User: The target is Toxocara canis UBASH3A-like protein: MCAFMHSSVQQGRPGVPKLVPVVTRSFWYRAVRDPDDRSRLVLVMRAGERIDRILGNEWIHTQFGRNGEFKPLDGNLPTRVRWHKDAKLDEDSPLTTLGRHSAVLIARALYKRQIRPSLIVSSPALRAVQTANAIAQFLHTTFVVEEGLCEPGHWYTQGGKFPLPRFLTTKEMKSCHFAVNGN
The starting nanobody, numbered sequentially, is: QVQLVESGGGLVQAGGSLRLSCAVSGRIDDLFALGWFRQAPGKEREFVAGIGWFTGYTYVADSAKGRFTISRDNAKNSVYLQMDSLKPEDTALYYCAAEDLADFDYYGDEDYVDYWGQGTQVTVSS

Backbone model:
């Protein structure tokens, strides 16, 4: 889950801008007005399309070679990615190419509407981090990770694992050139 | 598809200036950024400067900072590289390059370039 905070005062627009939810097959977002803070909007969106939802939970076994090299066999898989060596991709699925592209299209829509987030916040899940990163890079800004935005643990325990997946740390994310800020 | 056509190369004396142009046509709504790479004979191609197609944010390689300026003209669908204080070391084939919205990187990595021009020669004499 990714959340964005936008202040109408920072954009120079009079009043509070209204955003219509955009729903696609891959992702959607919803604008939420704080009734007690009339100068702010919070934009909430889901992460983009996940590889494991499209190719199934065993996708790692078909998309990596014998030496652990990523050898994508599907056109909807990214070809220009270096996976962090410590990423647990079977537990923490990355986005498809289409999933990332949808986040970029949202970022372009925000830019054209002159909406400049003052803060971009992501859960630690790789799909959410990639979604936030695509938007942050497009808008020339950074994002922060908030562990409280994590999805409920039971969604990760399919397959008998109960502790949350091993997510990348902020340091590991920075080593992958994600536009993350903070510790 | 996107097509990129460079112009403005030529011969210039050291200390002189040139302005390269890149005309962009085709499916331009799908572009993230345009920029310039250069390749001197016997050397690897290197990033020079880039500009966000929509945002206008610019990024310039350290070797070109203070001497080269990148700009765009959205009405003409063109990107320009103003090269001042030219040195013989700037002699190279200069390529216009574009990155697609589907996959991009602000670090000037040529692996993310989706479209290349044919190149225009810049020769700086002493």
């Amino acid at each position: 889950m990714c959340a964005f905070m936008h202040s109408s005062v920072q954009q120079g627009r009079p009043g509070v801008p209204k955003l219509v939810p955009v729903v696609t097959r891959s992702f959607w977002y919803r604008a939420v007005r704080d009734p007690d803070d009339r100068s702010r909007l919070v934009l909430v969106m889901r992460a983009g399309e996940r590889i494991d939802r499209i190719l199934g939970n065993e996708w790692i076994h078909t998309q990596f070679g014998r030496n652990g090299e990523f050898k994508p066999l599907d056109g909807n898989l990214p070809t220009r990615v270096r996976w962090h060596k410590d990423a647990k991709l079977d537990e923490d699925s990355p986005l498809t190419t289409l999933g990332r592209h949808s986040a970029v299209l949202i970022a372009r829509a925000l830019y054209k509407r002159q909406i400049r987030p003052s803060l971009i916040v992501s859960s630690p899940a790789l799909r959410a981090v990639q979604t936030a990163n695509a938007i942050a890079q497009f808008l020339h800004t950074t994002f922060v990770v908030e562990e409280g935005l994590c999805e409920p643990g039971h969604w990760y325990t399919q397959g008998g694992k109960f502790p949350l997946p091993r997510f990348l740390t902020t340091k590991e994310m920075k080593s992958c050139h994600f536009a993350v800020n903070g510790n | 598809q996107v097509q990129l056509v460079e112009s403005g190369g030529g011969l210039v004396q050291a200390g002189g200036s040139l302005r390269l142009s890149c005309a962009v046509s085709g499916r331009i709504d799908d572009l993230f950024a345009l920029g310039w790479f250069r390749q001197a004979p016997g050397k690897e191609r290197e990033f020079v400067a880039g500009i966000g197609w929509f945002t206008g944010y610019t990024y310039v390689a350290d070797s070109a900072k203070g001497r080269f300026t990148i700009s765009r003209d959205n009405a003409k669908n063109s990107v320009y590289l103003q090269m001042d204080s030219l040195k013989p070391e700037d002699t190279a084939l200069y390529y216009c390059a574009a990155e697609d919205l589907a996959d991009f990187d602000y670090y000037g990595d040529e692996d993310y370039v989706d479209y290349w021009g044919q190149g225009t020669q810049v020769t700086v004499s002493s």

Expert: All structures and binding effects here are computed predictions, not measurements.

User: What do p.Asp103Gly and p.Tyr106Glu do to the binder?

Expert: Asp103 touches target Arg80, while Tyr106 meets target Gln137 and hydrogen-bonds to His140. The pair ranks worse, so the start remains the running best. No reliable binding pose emerges to explain why.

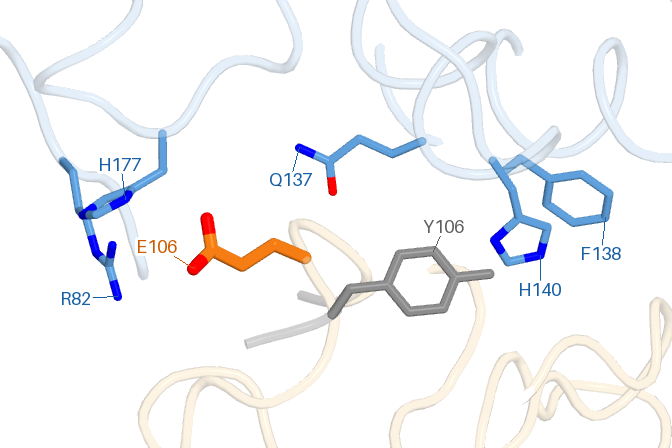
Substitution p.Tyr106Glu, old side chain gray and new orange, with target Gln137 and His140 in blue. The close-ups each come from a single predicted structure, whose polar contacts are dashed; some don't hold up in repeat predictions, and the text doesn't count them.

User: What about p.Asp111Tyr with p.Tyr112Phe?

Expert: Both original residues hydrogen-bond to target Arg80. This step ranks better and becomes the running best. Both new rings lie against target Arg80, Val81 and Arg82, suggesting that aromatic faces suit these flat arginine groups.

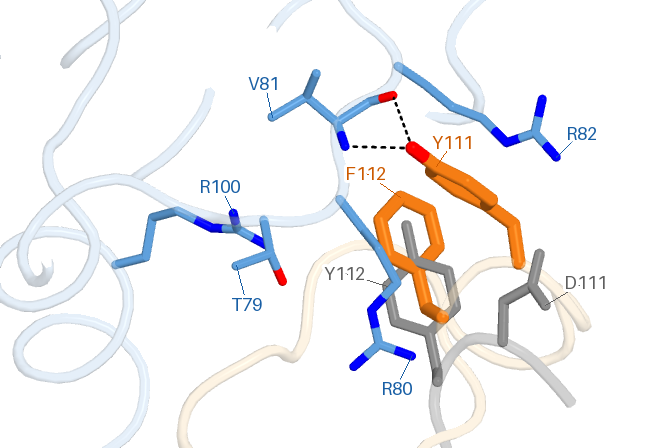
Substitutions p.Asp111Tyr and p.Tyr112Phe beside target Arg80, Val81 and Arg82.

User: And p.Phe32Tyr with p.Phe112Tyr?

Expert: Phe32 contacts target Val104 and Phe138; Phe112 contacts target Arg80 through Arg82. The modelled interaction gets much weaker. Without a dependable pose, neither added hydroxyl can be singled out.

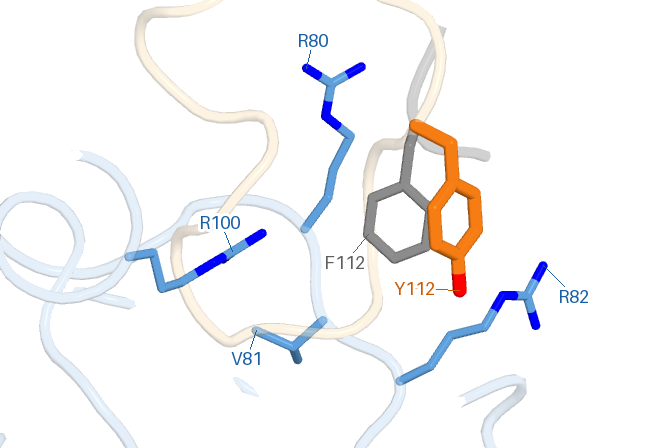
Substitution p.Phe112Tyr, overlaid on the earlier pose, near target Arg80 and Arg82.

User: How do p.Phe104Tyr and p.Tyr111Asp fare?

Expert: Phe104 rests against target Val104, Ala134 and Gln137; binder Tyr111 covers target Arg80 through Arg82. The pair is inferior by the score. Tyr104 hydrogen-bonds to target Ala134's backbone, but Asp111 makes only a backbone bond to target Arg80. Lost ring packing may contribute.

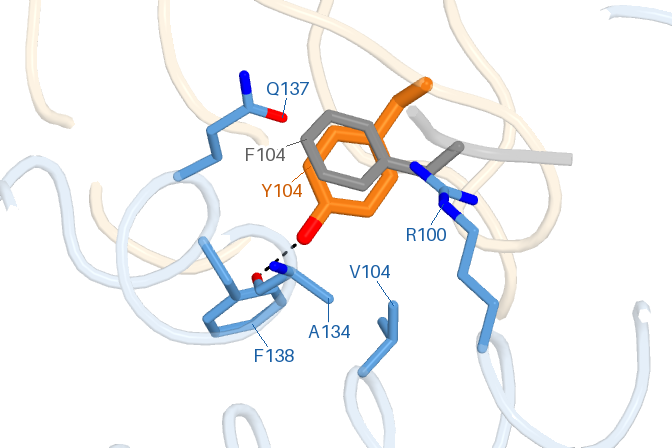
Substitution p.Phe104Tyr among target Arg100, Val104 and Ala134.

User: What follows from p.Thr55Phe with p.Asp105Gln?

Expert: Thr55 touches target Tyr111 and Phe138, and Asp105's backbone bonds to target Asn133. This step ranks far worse. The binder cannot be placed reliably, leaving the cause open.

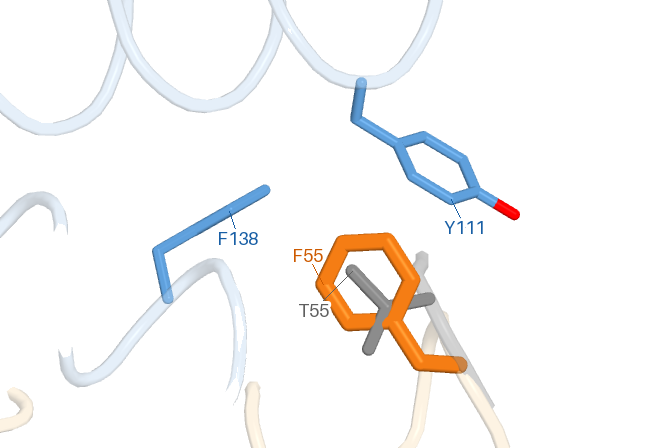
Substitution p.Thr55Phe beside target Tyr111 and Phe138.

User: And p.Phe32Tyr with p.Asp105Gly?

Expert: Phe32 meets target Val104 and Phe138; Asp105 bonds to target Asn133. The pair is expected to enhance affinity and carries forward. Tyr32 and the Gly105 backbone both hydrogen-bond to target Gln137. The hydroxyl, glycine's flexibility or both may help.

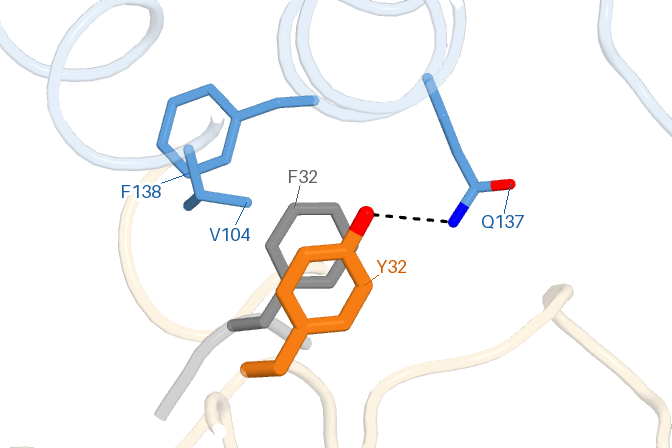
Substitution p.Phe32Tyr with target Val104, Gln137 and Phe138.

User: What about p.Tyr57Glu with p.Phe112Arg?

Expert: Tyr57 lies against target Tyr111, Leu139 and His140, and Phe112 against target Arg80 and Arg82. The result is far inferior by the score, with no trustworthy pose. Losing either ring, or placing arginine beside arginines, could be responsible.

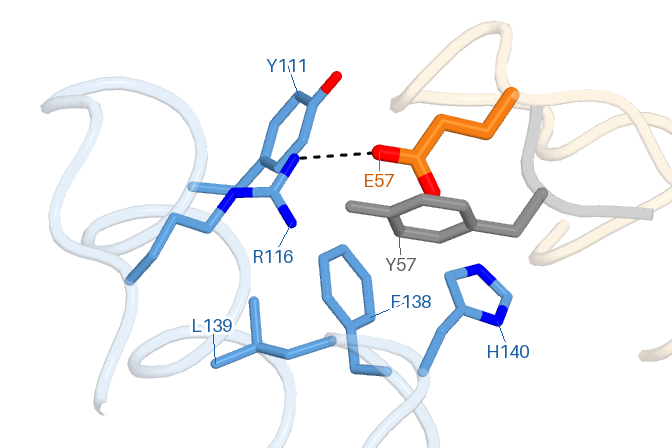
Substitution p.Tyr57Glu near target Tyr111, Leu139 and His140.

User: What does p.Phe104Asp do alone?

Expert: Phe104 contacts target Arg100, Val104 and Ala134. The modelled interaction gets weaker. Asp104 forms a salt bridge with target Arg100 but leaves Val104 and Ala134, and hydrogen bonds to target Gln137 disappear. Charge pairing apparently cannot replace nonpolar coverage here.

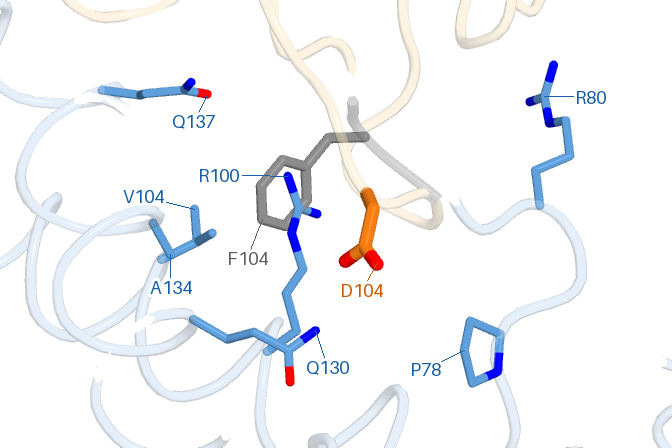
Substitution p.Phe104Asp among target Arg100, Val104 and Ala134.

User: How about p.Tyr59Glu with p.Tyr111Gln?

Expert: Tyr59 hydrogen-bonds to target His140; binder Tyr111 spans target Arg80 through Arg82. This step ranks much worse. Glu59 finds no lasting partner and Gln111 only grazes the arginines, so either missing ring may matter.

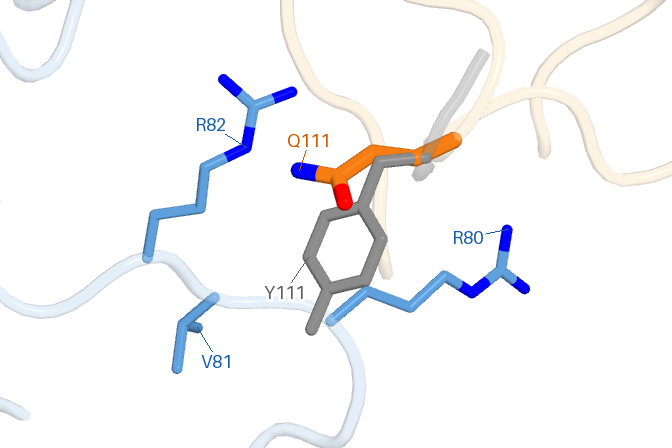
Substitution p.Tyr111Gln beside target Arg80, Val81 and Arg82.

User: And p.Tyr106Arg?

Expert: Tyr106 leans on target His177. The substitution is expected to reduce affinity sharply. No reliable pose shows why, though positive charge may suit this arginine-rich surface poorly.

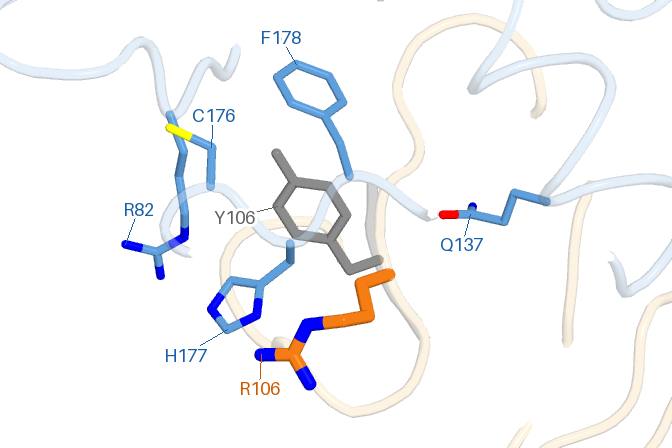
Substitution p.Tyr106Arg, overlaid on the earlier pose, near target Arg82 and His177.

User: What happens with p.Phe54Val and p.Tyr59Asn?

Expert: Phe54 reaches target Arg108, Tyr111, Lys112 and Phe138; Tyr59 engages target His140. The pair ranks worse. Val54 retains only target Tyr111 and Phe138, and Asn59 has no stable contact. The smaller side chains probably lack reach.

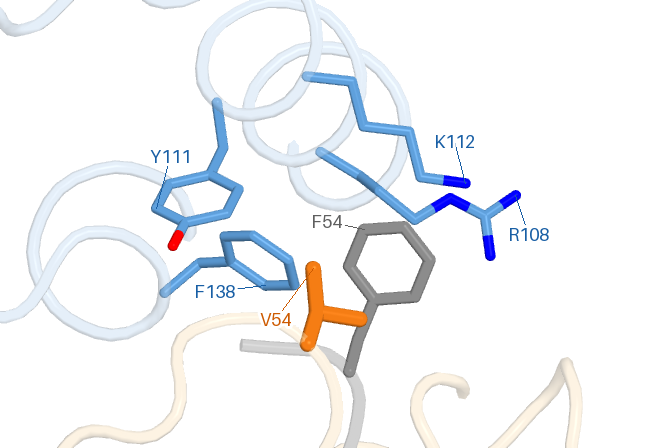
Substitution p.Phe54Val with target Arg108, Tyr111, Lys112 and Phe138.

User: What about p.Asp114Gln?

Expert: Asp114 forms a salt bridge with target Arg80. The variant is superior by the score and becomes the running best. Gln114 rests against that arginine, as binder Asp103 now does. A neutral amide may cost less to shield from water than a carboxylate.

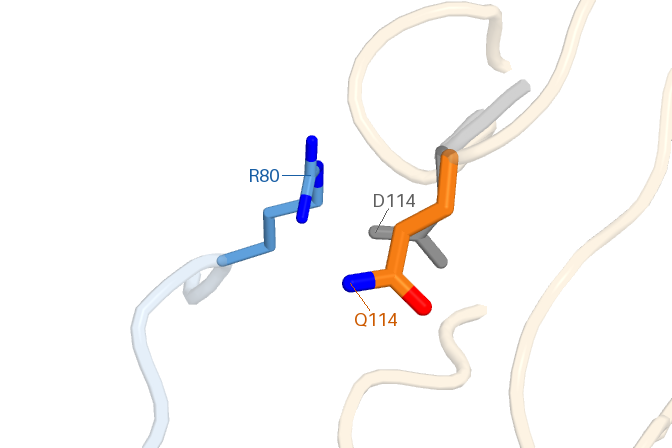
Substitution p.Asp114Gln beside target Arg80.

User: And p.Ala102Leu?

Expert: Ala102 only brushes target Thr97 and Arg100. The modelled interaction gets stronger, and the substitution is kept. Leu102 settles against target Thr97 and His101, probably filling space that a methyl group leaves empty.

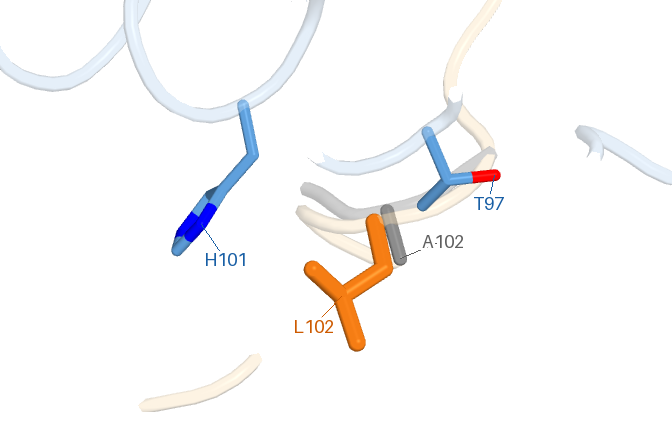
Substitution p.Ala102Leu with target Thr97 and His101.

User: How do p.Phe112Tyr and p.Val113Phe fare?

Expert: Phe112 contacts target Arg80 and Arg82, while Val113 skims the former. The pair ranks about level, so the running best stands. Tyr112 keeps only target Arg80, and Phe113 remains peripheral, its bulk apparently adding little.

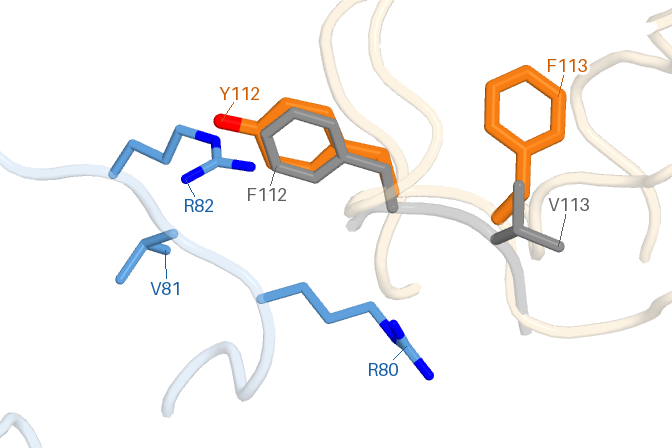
Substitutions p.Phe112Tyr and p.Val113Phe near target Arg80 and Arg82.

User: What does p.Tyr111Glu do?

Expert: Binder Tyr111 covers target Arg80 through Arg82 and hydrogen-bonds to Val81's backbone. A large reduction in affinity is expected. Glu111 makes just a salt bridge with target Arg82, suggesting that tyrosine's packing and hydrogen bonding outweigh charge complementarity.

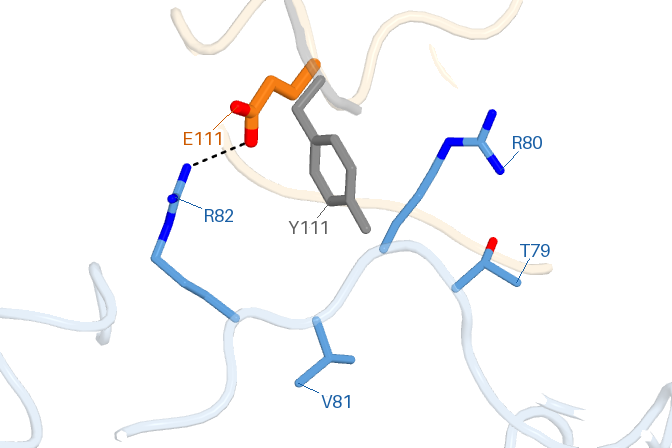
Substitution p.Tyr111Glu beside target Arg80, Val81 and Arg82.

User: And p.Gln114Asp?

Expert: Gln114 lies against target Arg80. The reversal ranks far worse. The salt bridge returns, but binder Tyr32 loses target Val104 and Gln137, and binder Phe54 loses target Tyr111. Aspartate here may shift the wider interface unfavorably.

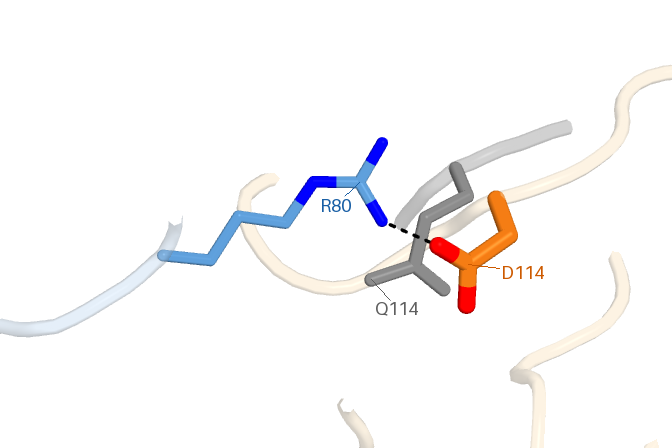
Substitution p.Gln114Asp next to target Arg80.

User: What about p.Phe112Leu?

Expert: Phe112 touches target Arg80 and Arg82. By the score, leucine is greatly inferior. It keeps only target Arg80, while binder Tyr59 loses hydrogen bonds to target Gln137 and His140. A flat ring may fit here better than a branched chain.

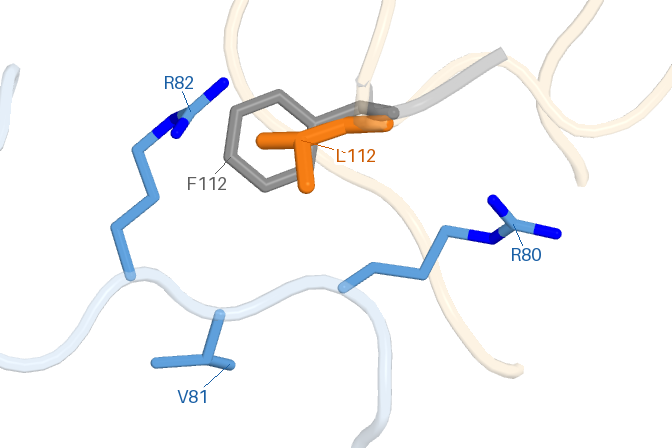
Substitution p.Phe112Leu with target Arg80, Val81 and Arg82.

User: And p.Leu101Ile?

Expert: Leu101 contacts target His101. The modelled interaction is essentially unchanged, and leucine stays. Ile101 touches target His101 and Val104, so these similar nonpolar side chains seem interchangeable.

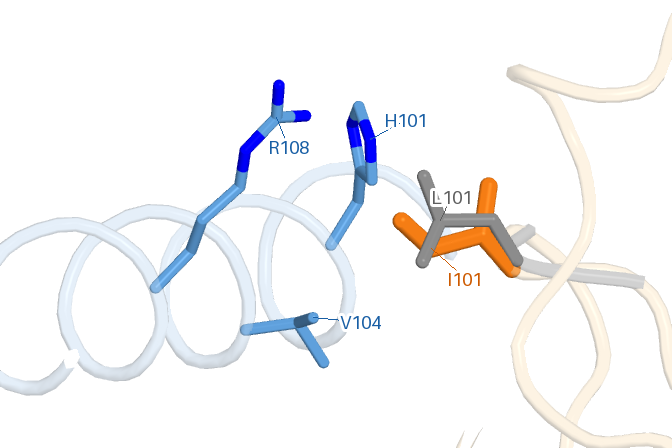
Substitution p.Leu101Ile near target His101 and Val104.

User: Which design is best overall?

Expert: It carries p.Phe32Tyr, p.Ala102Leu, p.Asp105Gly, p.Asp111Tyr, p.Tyr112Phe and p.Asp114Gln, ranks far better than the start and has a confidently predicted interface. Its sequence is: QVQLVESGGGLVQAGGSLRLSCAVSGRIDDLYALGWFRQAPGKEREFVAGIGWFTGYTYVADSAKGRFTISRDNAKNSVYLQMDSLKPEDTALYYCAAEDLLDFGYYGDEYFVQYWGQGTQVTVSS

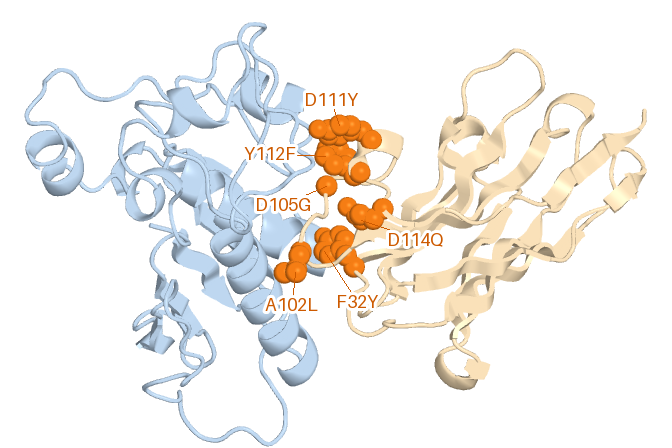
The final complex, target pale blue and binder pale orange, with side chains that differ from the start as orange spheres.

User: What does this target want from a binder?

Expert: The predictions favor broad packing supported by hydrogen bonds. In the binder's CDR3 loop, that means aromatic Tyr111 and Phe112 against target Arg80 through Arg82, with neutral Gln114 alongside. It also means nonpolar Leu102 against target Thr97 and His101, Phe104 over target Arg100 and Val104, and Tyr106 by target His177.

In CDR2, they favor keeping the rings of Phe54, Tyr57 and Tyr59 around target Tyr111, Phe138 and His140. Binder Tyr32 and Gly105 supply hydrogen bonds to target Gln137. The evidence for these positions comes only from paired substitutions.

The predictions disfavor trading interface rings for smaller or charged side chains. Binder Asp103 and Asp109 do form salt bridges with target arginines, but acids at binder positions 104, 111 and 114 each rank worse despite making one.